Mutational series of a nanobody against a TUDOR domain-containing protein

Target, the hypervirulence associated protein TUDOR domain-containing protein from Acetobacteraceae (possibly a single domain of it): MPSQTFQIGDIVSWNSEAGYVSGRIRAIHTEPFLVNGYQHHATSEHPQYEIESLKTSHIAFHKGTALTLVE

Starting nanobody (VHH): QLQLQESGPGLVKPSETLSLTCTVSGGSVSAGGSLWGWIRQPPGKGLEWIGHILHVWLAVYNPSLENRVTISVDTSKNQFSLKLSSVTAADTAVYYCARGRLIPGRRAGMDVRGQGTLVTVSS

Folding the sequences together gives this model.
């Protein structure tokens, strides 16, 4: 099944270790990138989304298959 | 099994605030993975999404209504509510409360709906 694609500014939700949380997408990564020394393998076909938590302002990175569009 | 029931006045005067409450039974308004929303249908028109709330605190509204709408949760009564200020005849509609589920990889949508309550805006 095709997944939902997301845009900068979208509000999304995911299930974290602390339960369901929401954030706003602030960047879309379509090429490999590093976070704290770990390489994330984003591609144009399988992008990774950089998300700022609405409650805590912490930054998370997720594939679209982990996210629900809530706006 | 989850049930939703709208309550509130059926008649509201122009310029006043429309106020409705949805009572949730068979589930919890604070449960993770759910969003709680309001939809309306004006006479002879299609359904219009008003907004929804999740995490008890995070409300998301239809941009056409966002300056007049507030959705809030009362966890102690297991209810959520709608307030729509400055109403006109255009706000006459059947109002439904609804529950949606967060589903990874998809857009959130509503999967359970109340019976609906008619609210008429009239002098």
């Amino acid at each position: 099944m095709p997944s939902q694609t997301f845009q900068i500014g979208d509000i999304v939700s995911w299930n974290s270790e602390a339960g369901y949380v929401s954030g706003r997408i602030r960047a879309i990564h379509t090429e490999p990138f590093l976070v704290n020394g770990y390489q994330h393998h984003a591609t144009s076909e399988h992008p990774q989304y950089e998300i700022e938590s609405l409650k805590t302002s912490h930054i998370a990175f997720h594939k679209g298959t982990a996210l629900t569009l809530v706006e | 099994q989850l049930q939703l029931q709208e309550s509130g006045p059926g008649l509201v005067k122009p310029s006043e605030t429309l106020s409705l409450t949805c009572t949730v039974s068979g589930g919890s308004v604070s449960a993770g993975g759910s969003l709680w929303g309001w939809i309306r249908q004006p006479p002879g028109k299609g359904l219009e999404w008003i907004g929804h709330i999740l995490h008890v605190w995070l409300a998301v509204y239809n941009p056409s209504l966002e300056n007049r709408v507030t959705i809030s949760v009362d966890t102690s009564k297991n209810q959520f509510s709608l307030k729509l200020s400055s109403v006109t005849a255009a706000d006459t509609a059947v109002y439904y409360c609804a529950r949606g589920r967060l589903i990874p990889g998809r857009r959130a949508g509503m999967d359970v709906r109340g019976q609906g309550t008619l609210v008429t805006v009239s002098s």

The site combined the target's C-terminal segment, Thr65 to Glu71, with neighbouring strands and loops. The nanobody's CDR3 ran along this segment through backbone hydrogen bonds, CDR1 met target Val70, and CDR2 extended over target Tyr20 to Ser22, Leu54 and Lys55. Residues are numbered sequentially along each chain, not by an antibody scheme. All structures and binding effects described here were computed, and none was measured.

Round 1. Gly105Ser, in CDR3, sent computed binding sharply down from the starting design, which remained the incumbent. Gly105 had formed backbone hydrogen bonds with target Gln4, Thr65 and Leu67, whereas the mutant could not be placed reliably. So close a main-chain approach probably left little room for a side chain.

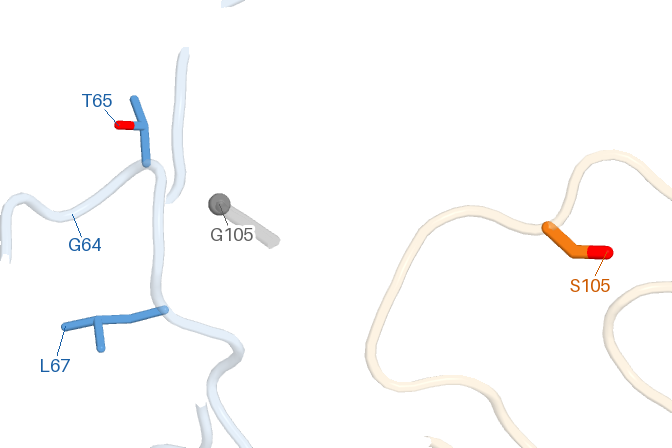
Gly105Ser laid onto the earlier pose near target Gly64, Thr65 and Leu67, with the old residue gray, the new orange and the target blue. The close-ups each come from a single predicted structure, whose polar contacts are dashed; a bond that most other predictions lack is treated as absent in the text.

Round 2. Ile103Arg, in CDR3, was superior by the score and became the incumbent. Both residues made the same backbone hydrogen bond to target Thr68, so the contacts did not explain the gain.

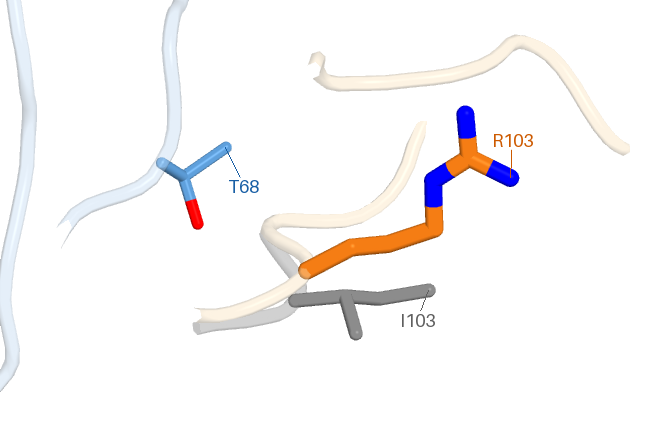
Ile103Arg beside target Thr68.

Round 3. With Leu35Arg in CDR1 and Arg106Lys in CDR3, computed binding fell steeply. Leu35 had rested on target Val70, while Arg106 had touched target Met1 and bonded to the Leu69 backbone. No dependable complex emerged. A charge against nonpolar Val70 was a plausible cause, although the mutations were not separated.

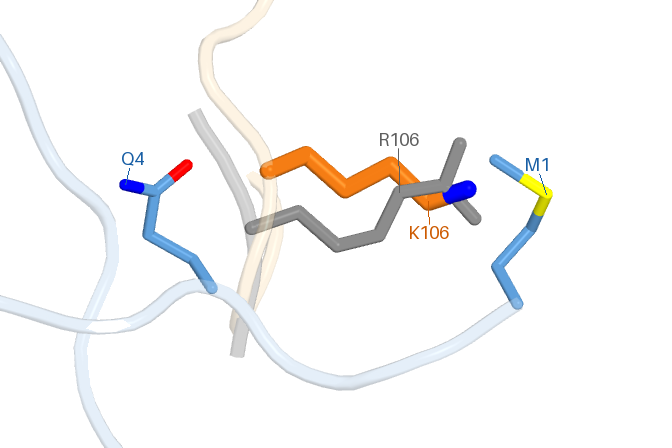
Arg106Lys laid onto the earlier pose, with target Met1 and Gln4.

Round 4. The CDR1 pair Gly32Ile and Gly33Trp was far inferior by the score. Both glycines had only grazed target Tyr20, and the mutant's position was uncertain. Two bulky side chains may have crowded this edge or altered the loop's shape.

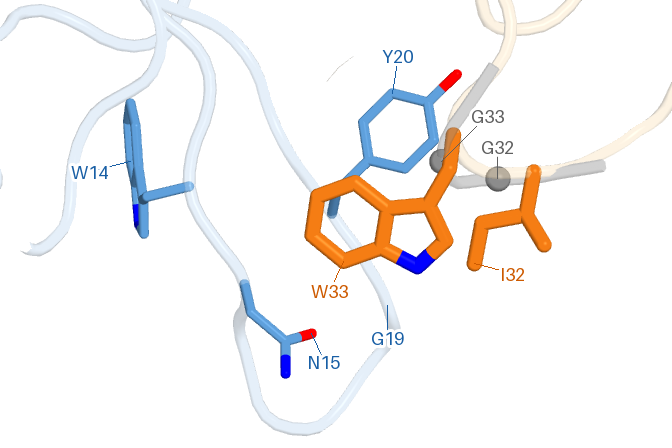
Gly32Ile and Gly33Trp with target Trp14, Asn15, Gly19 and Tyr20.

Round 5. Val60Phe in CDR2 and Arg106Tyr in CDR3 raised computed binding, and both were carried forward. Phe60 retained the contact with target Glu71 and also reached Ile11. Tyr106 lay against target Ser3 instead of Met1, preserving the backbone bond to Leu69. Wider nonpolar coverage may have helped, but neither mutation could be credited alone.

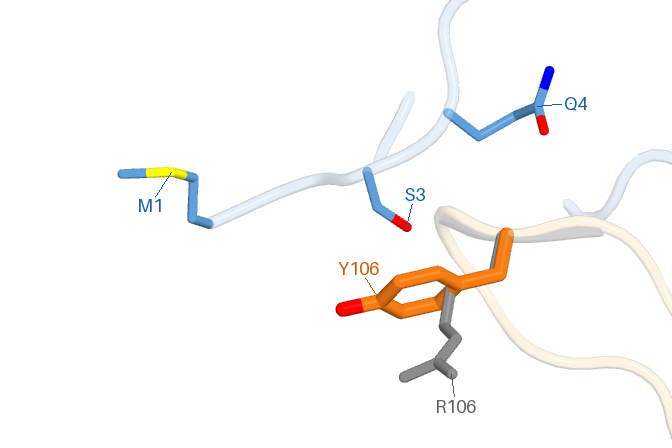
Arg106Tyr with target Met1, Ser3 and Gln4.

Round 6. Phe60Ile with Tyr106Arg left computed binding essentially unchanged, and the incumbent stood. Ile60 added target Val70 to the Ile11 and Glu71 contacts, while Arg106 lost target Ser3 but kept the bond to Leu69. The mutations may have been individually neutral or may have offset each other.

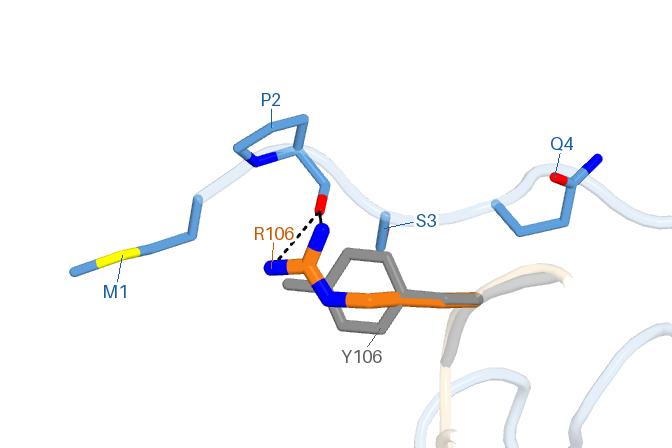
Tyr106Arg with target Met1, Pro2, Ser3 and Gln4.

Round 7. His52Phe in CDR2, combined with Pro104Ile in CDR3, proved much inferior by the score. His52 had hydrogen-bonded to the target Val70 backbone, and Pro104 had sat against target Ala66. The mutant had no well-defined placement. Phenylalanine cannot supply that side-chain bond, and isoleucine lacks proline's rigidity, so either change could have been responsible.

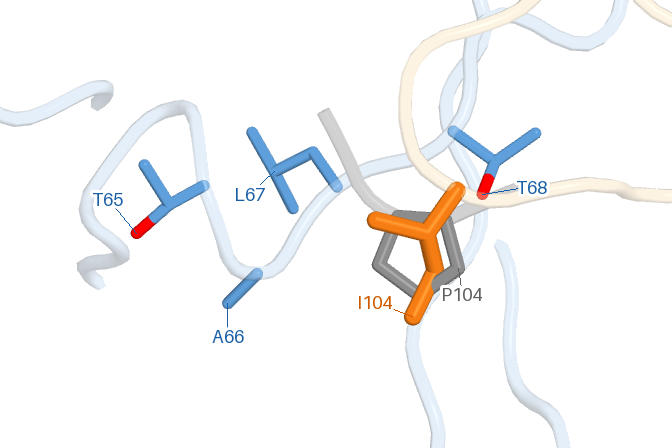
Pro104Ile with target Thr65, Ala66, Leu67 and Thr68.

Round 8. Leu102Phe, in CDR3, was about level with the incumbent by the score and was not retained. The ring kept leucine's contacts with target Ser13, Tyr20 and Thr68 and added Val70. This strand surface apparently accepted either hydrophobic residue without rewarding the extra reach.

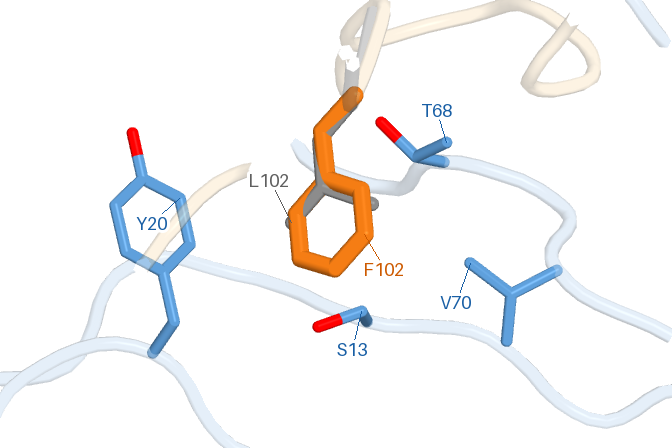
Leu102Phe with target Ser13, Tyr20, Thr68 and Val70.

Round 9. After Gly32Arg and Leu35Ile in CDR1, computed binding went far down. Arg32 made fuller contact with target Tyr20 than glycine had, but Ile35 no longer held target Val70. Branching nearer the backbone may have spoiled the fit at position 35, though a penalty from Arg32 was also possible.

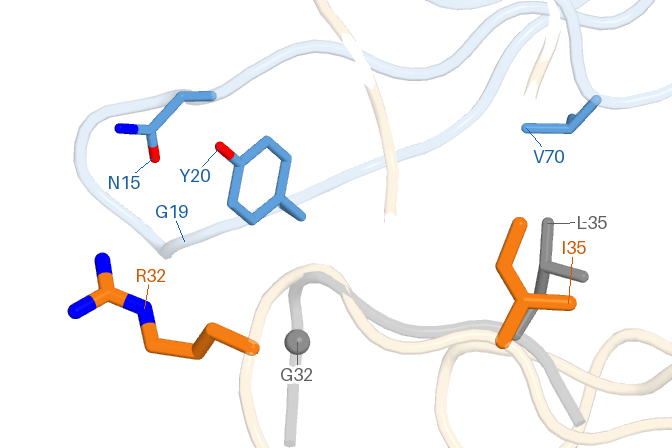
Gly32Arg and Leu35Ile with target Asn15, Gly19, Tyr20 and Val70.

Round 10. Pro104His and Gly105Phe gave a design greatly inferior by the score. The original CDR3 residues had covered target Ala66 and bonded to the Gln4 and Leu67 backbones, whereas the mutant yielded no trustworthy arrangement. This agreed with a need for glycine at 105, as round 1 suggested, but left the proline's share unknown.

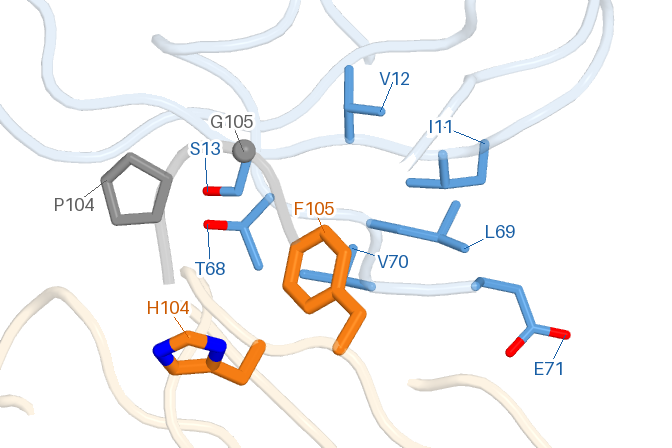
Pro104His and Gly105Phe laid onto the earlier pose, with target Ile11 to Ser13 and Thr68 to Glu71.

Round 11. Gly105Gln together with Tyr106Leu lowered computed binding severely. In the incumbent, these positions had supplied backbone bonds to target Gln4, Leu67 and Leu69 and a contact with Ser3. As with the earlier replacements of Gly105, the complex could not be modelled with confidence, making loss of glycine the likelier cause.

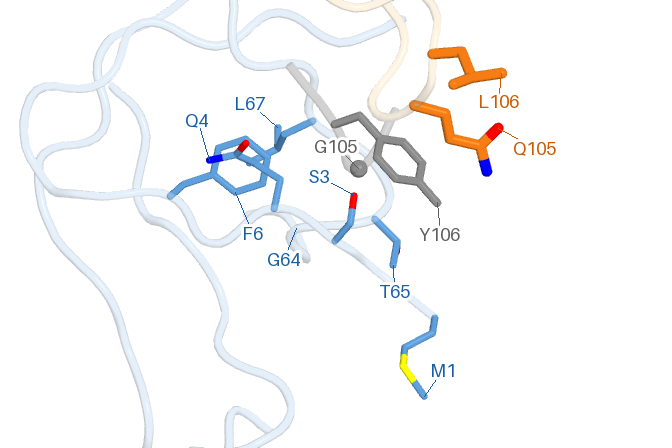
Gly105Gln and Tyr106Leu laid onto the earlier pose, with target residues including Ser3, Gln4, Thr65 and Leu67.

Round 12. Leu35Trp in CDR1 and Arg107Glu in CDR3 were jointly far inferior by the score. Leu35 had contacted target Val70 and Arg107 had lain along target Leu69, but the mutant's contacts could not be assigned. Excess bulk at 35 and charge reversal at 107 were both possible explanations.

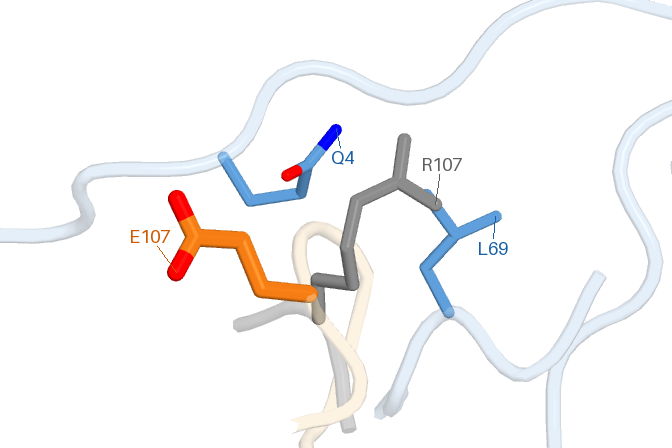
Arg107Glu laid onto the earlier pose, with target Gln4 and Leu69.

Round 13. Tyr106Trp alone produced a large drop in computed binding. Trp106 kept the backbone bond to target Leu69 but lost Ser3. Elsewhere, binder Leu35 and His52 both lost their hold on target Val70, suggesting that the larger ring shifted the nanobody on the site.

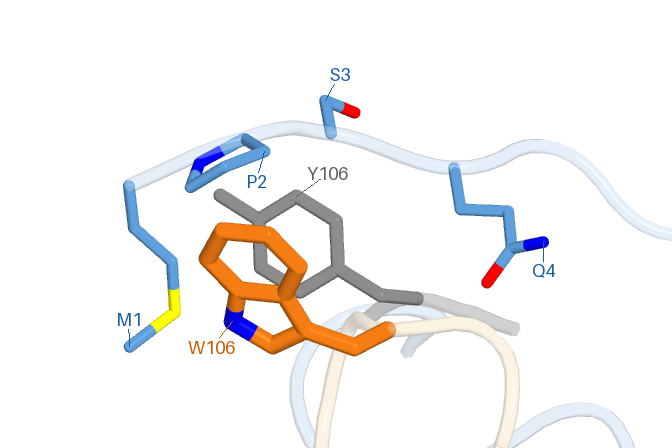
Tyr106Trp with target Met1, Pro2, Ser3 and Gln4.

Round 14. When Trp57Gln in CDR2 accompanied Tyr106Met in CDR3, computed binding went down heavily. Trp57 had leaned on target Leu54 and Lys55, whereas Gln57 found no lasting partner. Met106 kept the bond to target Leu69 without touching Ser3, and the binder's own Leu54 lost contact with target Val70. Removing either aromatic surface may have contributed.

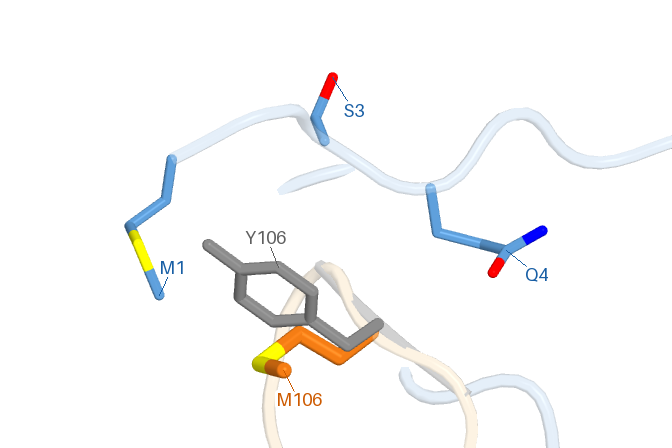
Tyr106Met with target Met1, Ser3 and Gln4.

Round 15. Gly33Asp in CDR1 with Phe60Ile in CDR2 was superior by the score, and both entered the incumbent. Asp33 settled against target Tyr20, which glycine had scarcely reached. Ile60 added target Val70 while keeping Ile11 and Glu71. Either new contact could have accounted for the gain.

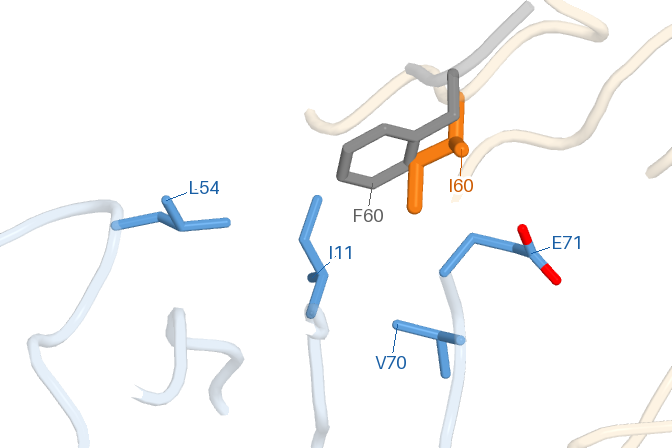
Phe60Ile with target Ile11, Leu54, Val70 and Glu71.

Round 16. Leu58Ile and Ile60Val, both in CDR2, took computed binding far below the incumbent's. Ile58 still met target Leu54, as leucine had, but Val60 gave up target Ile11 and Val70 and retained only Glu71. Valine's shorter reach was the more evident explanation, although an effect of Ile58 was not excluded.

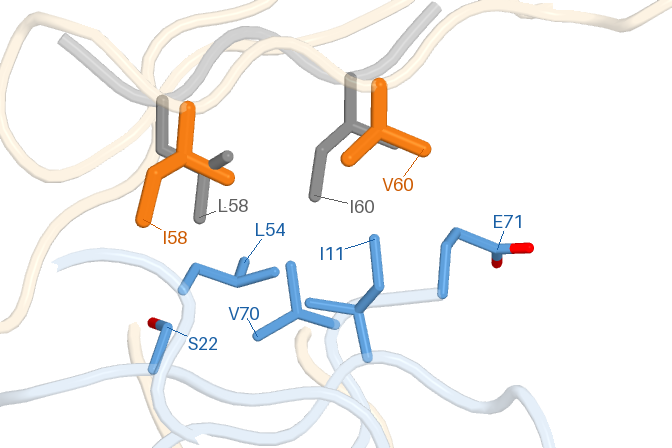
Leu58Ile and Ile60Val with target Ile11, Ser22, Leu54, Val70 and Glu71.

The best design overall came from round 15 and carried Gly33Asp, Val60Ile, Ile103Arg and Arg106Tyr. It was far superior to the starting nanobody by the score, and its interface was predicted with confidence.

Final nanobody: QLQLQESGPGLVKPSETLSLTCTVSGGSVSAGDSLWGWIRQPPGKGLEWIGHILHVWLAIYNPSLENRVTISVDTSKNQFSLKLSSVTAADTAVYYCARGRLRPGYRAGMDVRGQGTLVTVSS

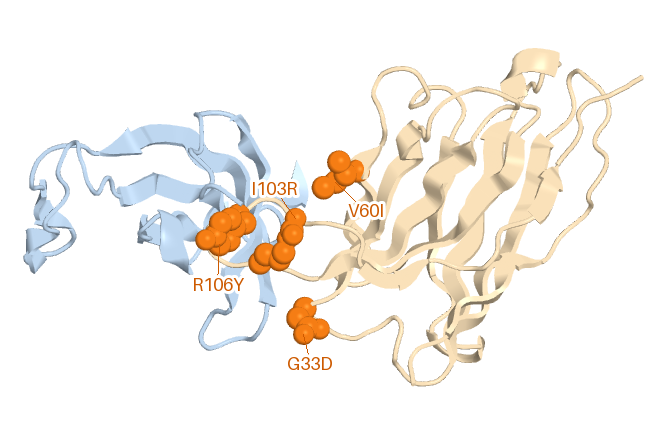
The whole final complex, with the target pale blue, the binder pale orange and side chains that differ from the start as orange spheres.

Taken together, the predictions favored a CDR3 whose backbone, at positions 103, 105, 106 and 108, hydrogen-bonded to target Gln4 and Leu67 to Leu69. Glycine at 105 was the clearest requirement. Arginine was preferred to isoleucine at 103, and leucine or phenylalanine served at 102. At 106, beside the target's N-terminus, tyrosine and arginine both appeared in favored designs, whereas tryptophan was strongly disfavored.

Around target Val70, the predictions favored binder Leu35 for nonpolar packing, His52 for a hydrogen bond, and isoleucine or phenylalanine at 60, large enough to reach target Ile11. The best design also placed aromatic Trp57 and aliphatic Leu58 on the target's Leu54 loop, and Asp33 and the unvaried His55 on target Tyr20. Evidence in CDR1 and CDR2 came from paired mutations and was therefore less certain. With that same caveat, the predictions argued against bulky residues at binder position 32 and against replacing Leu35, His52, Trp57, Pro104 or Arg107.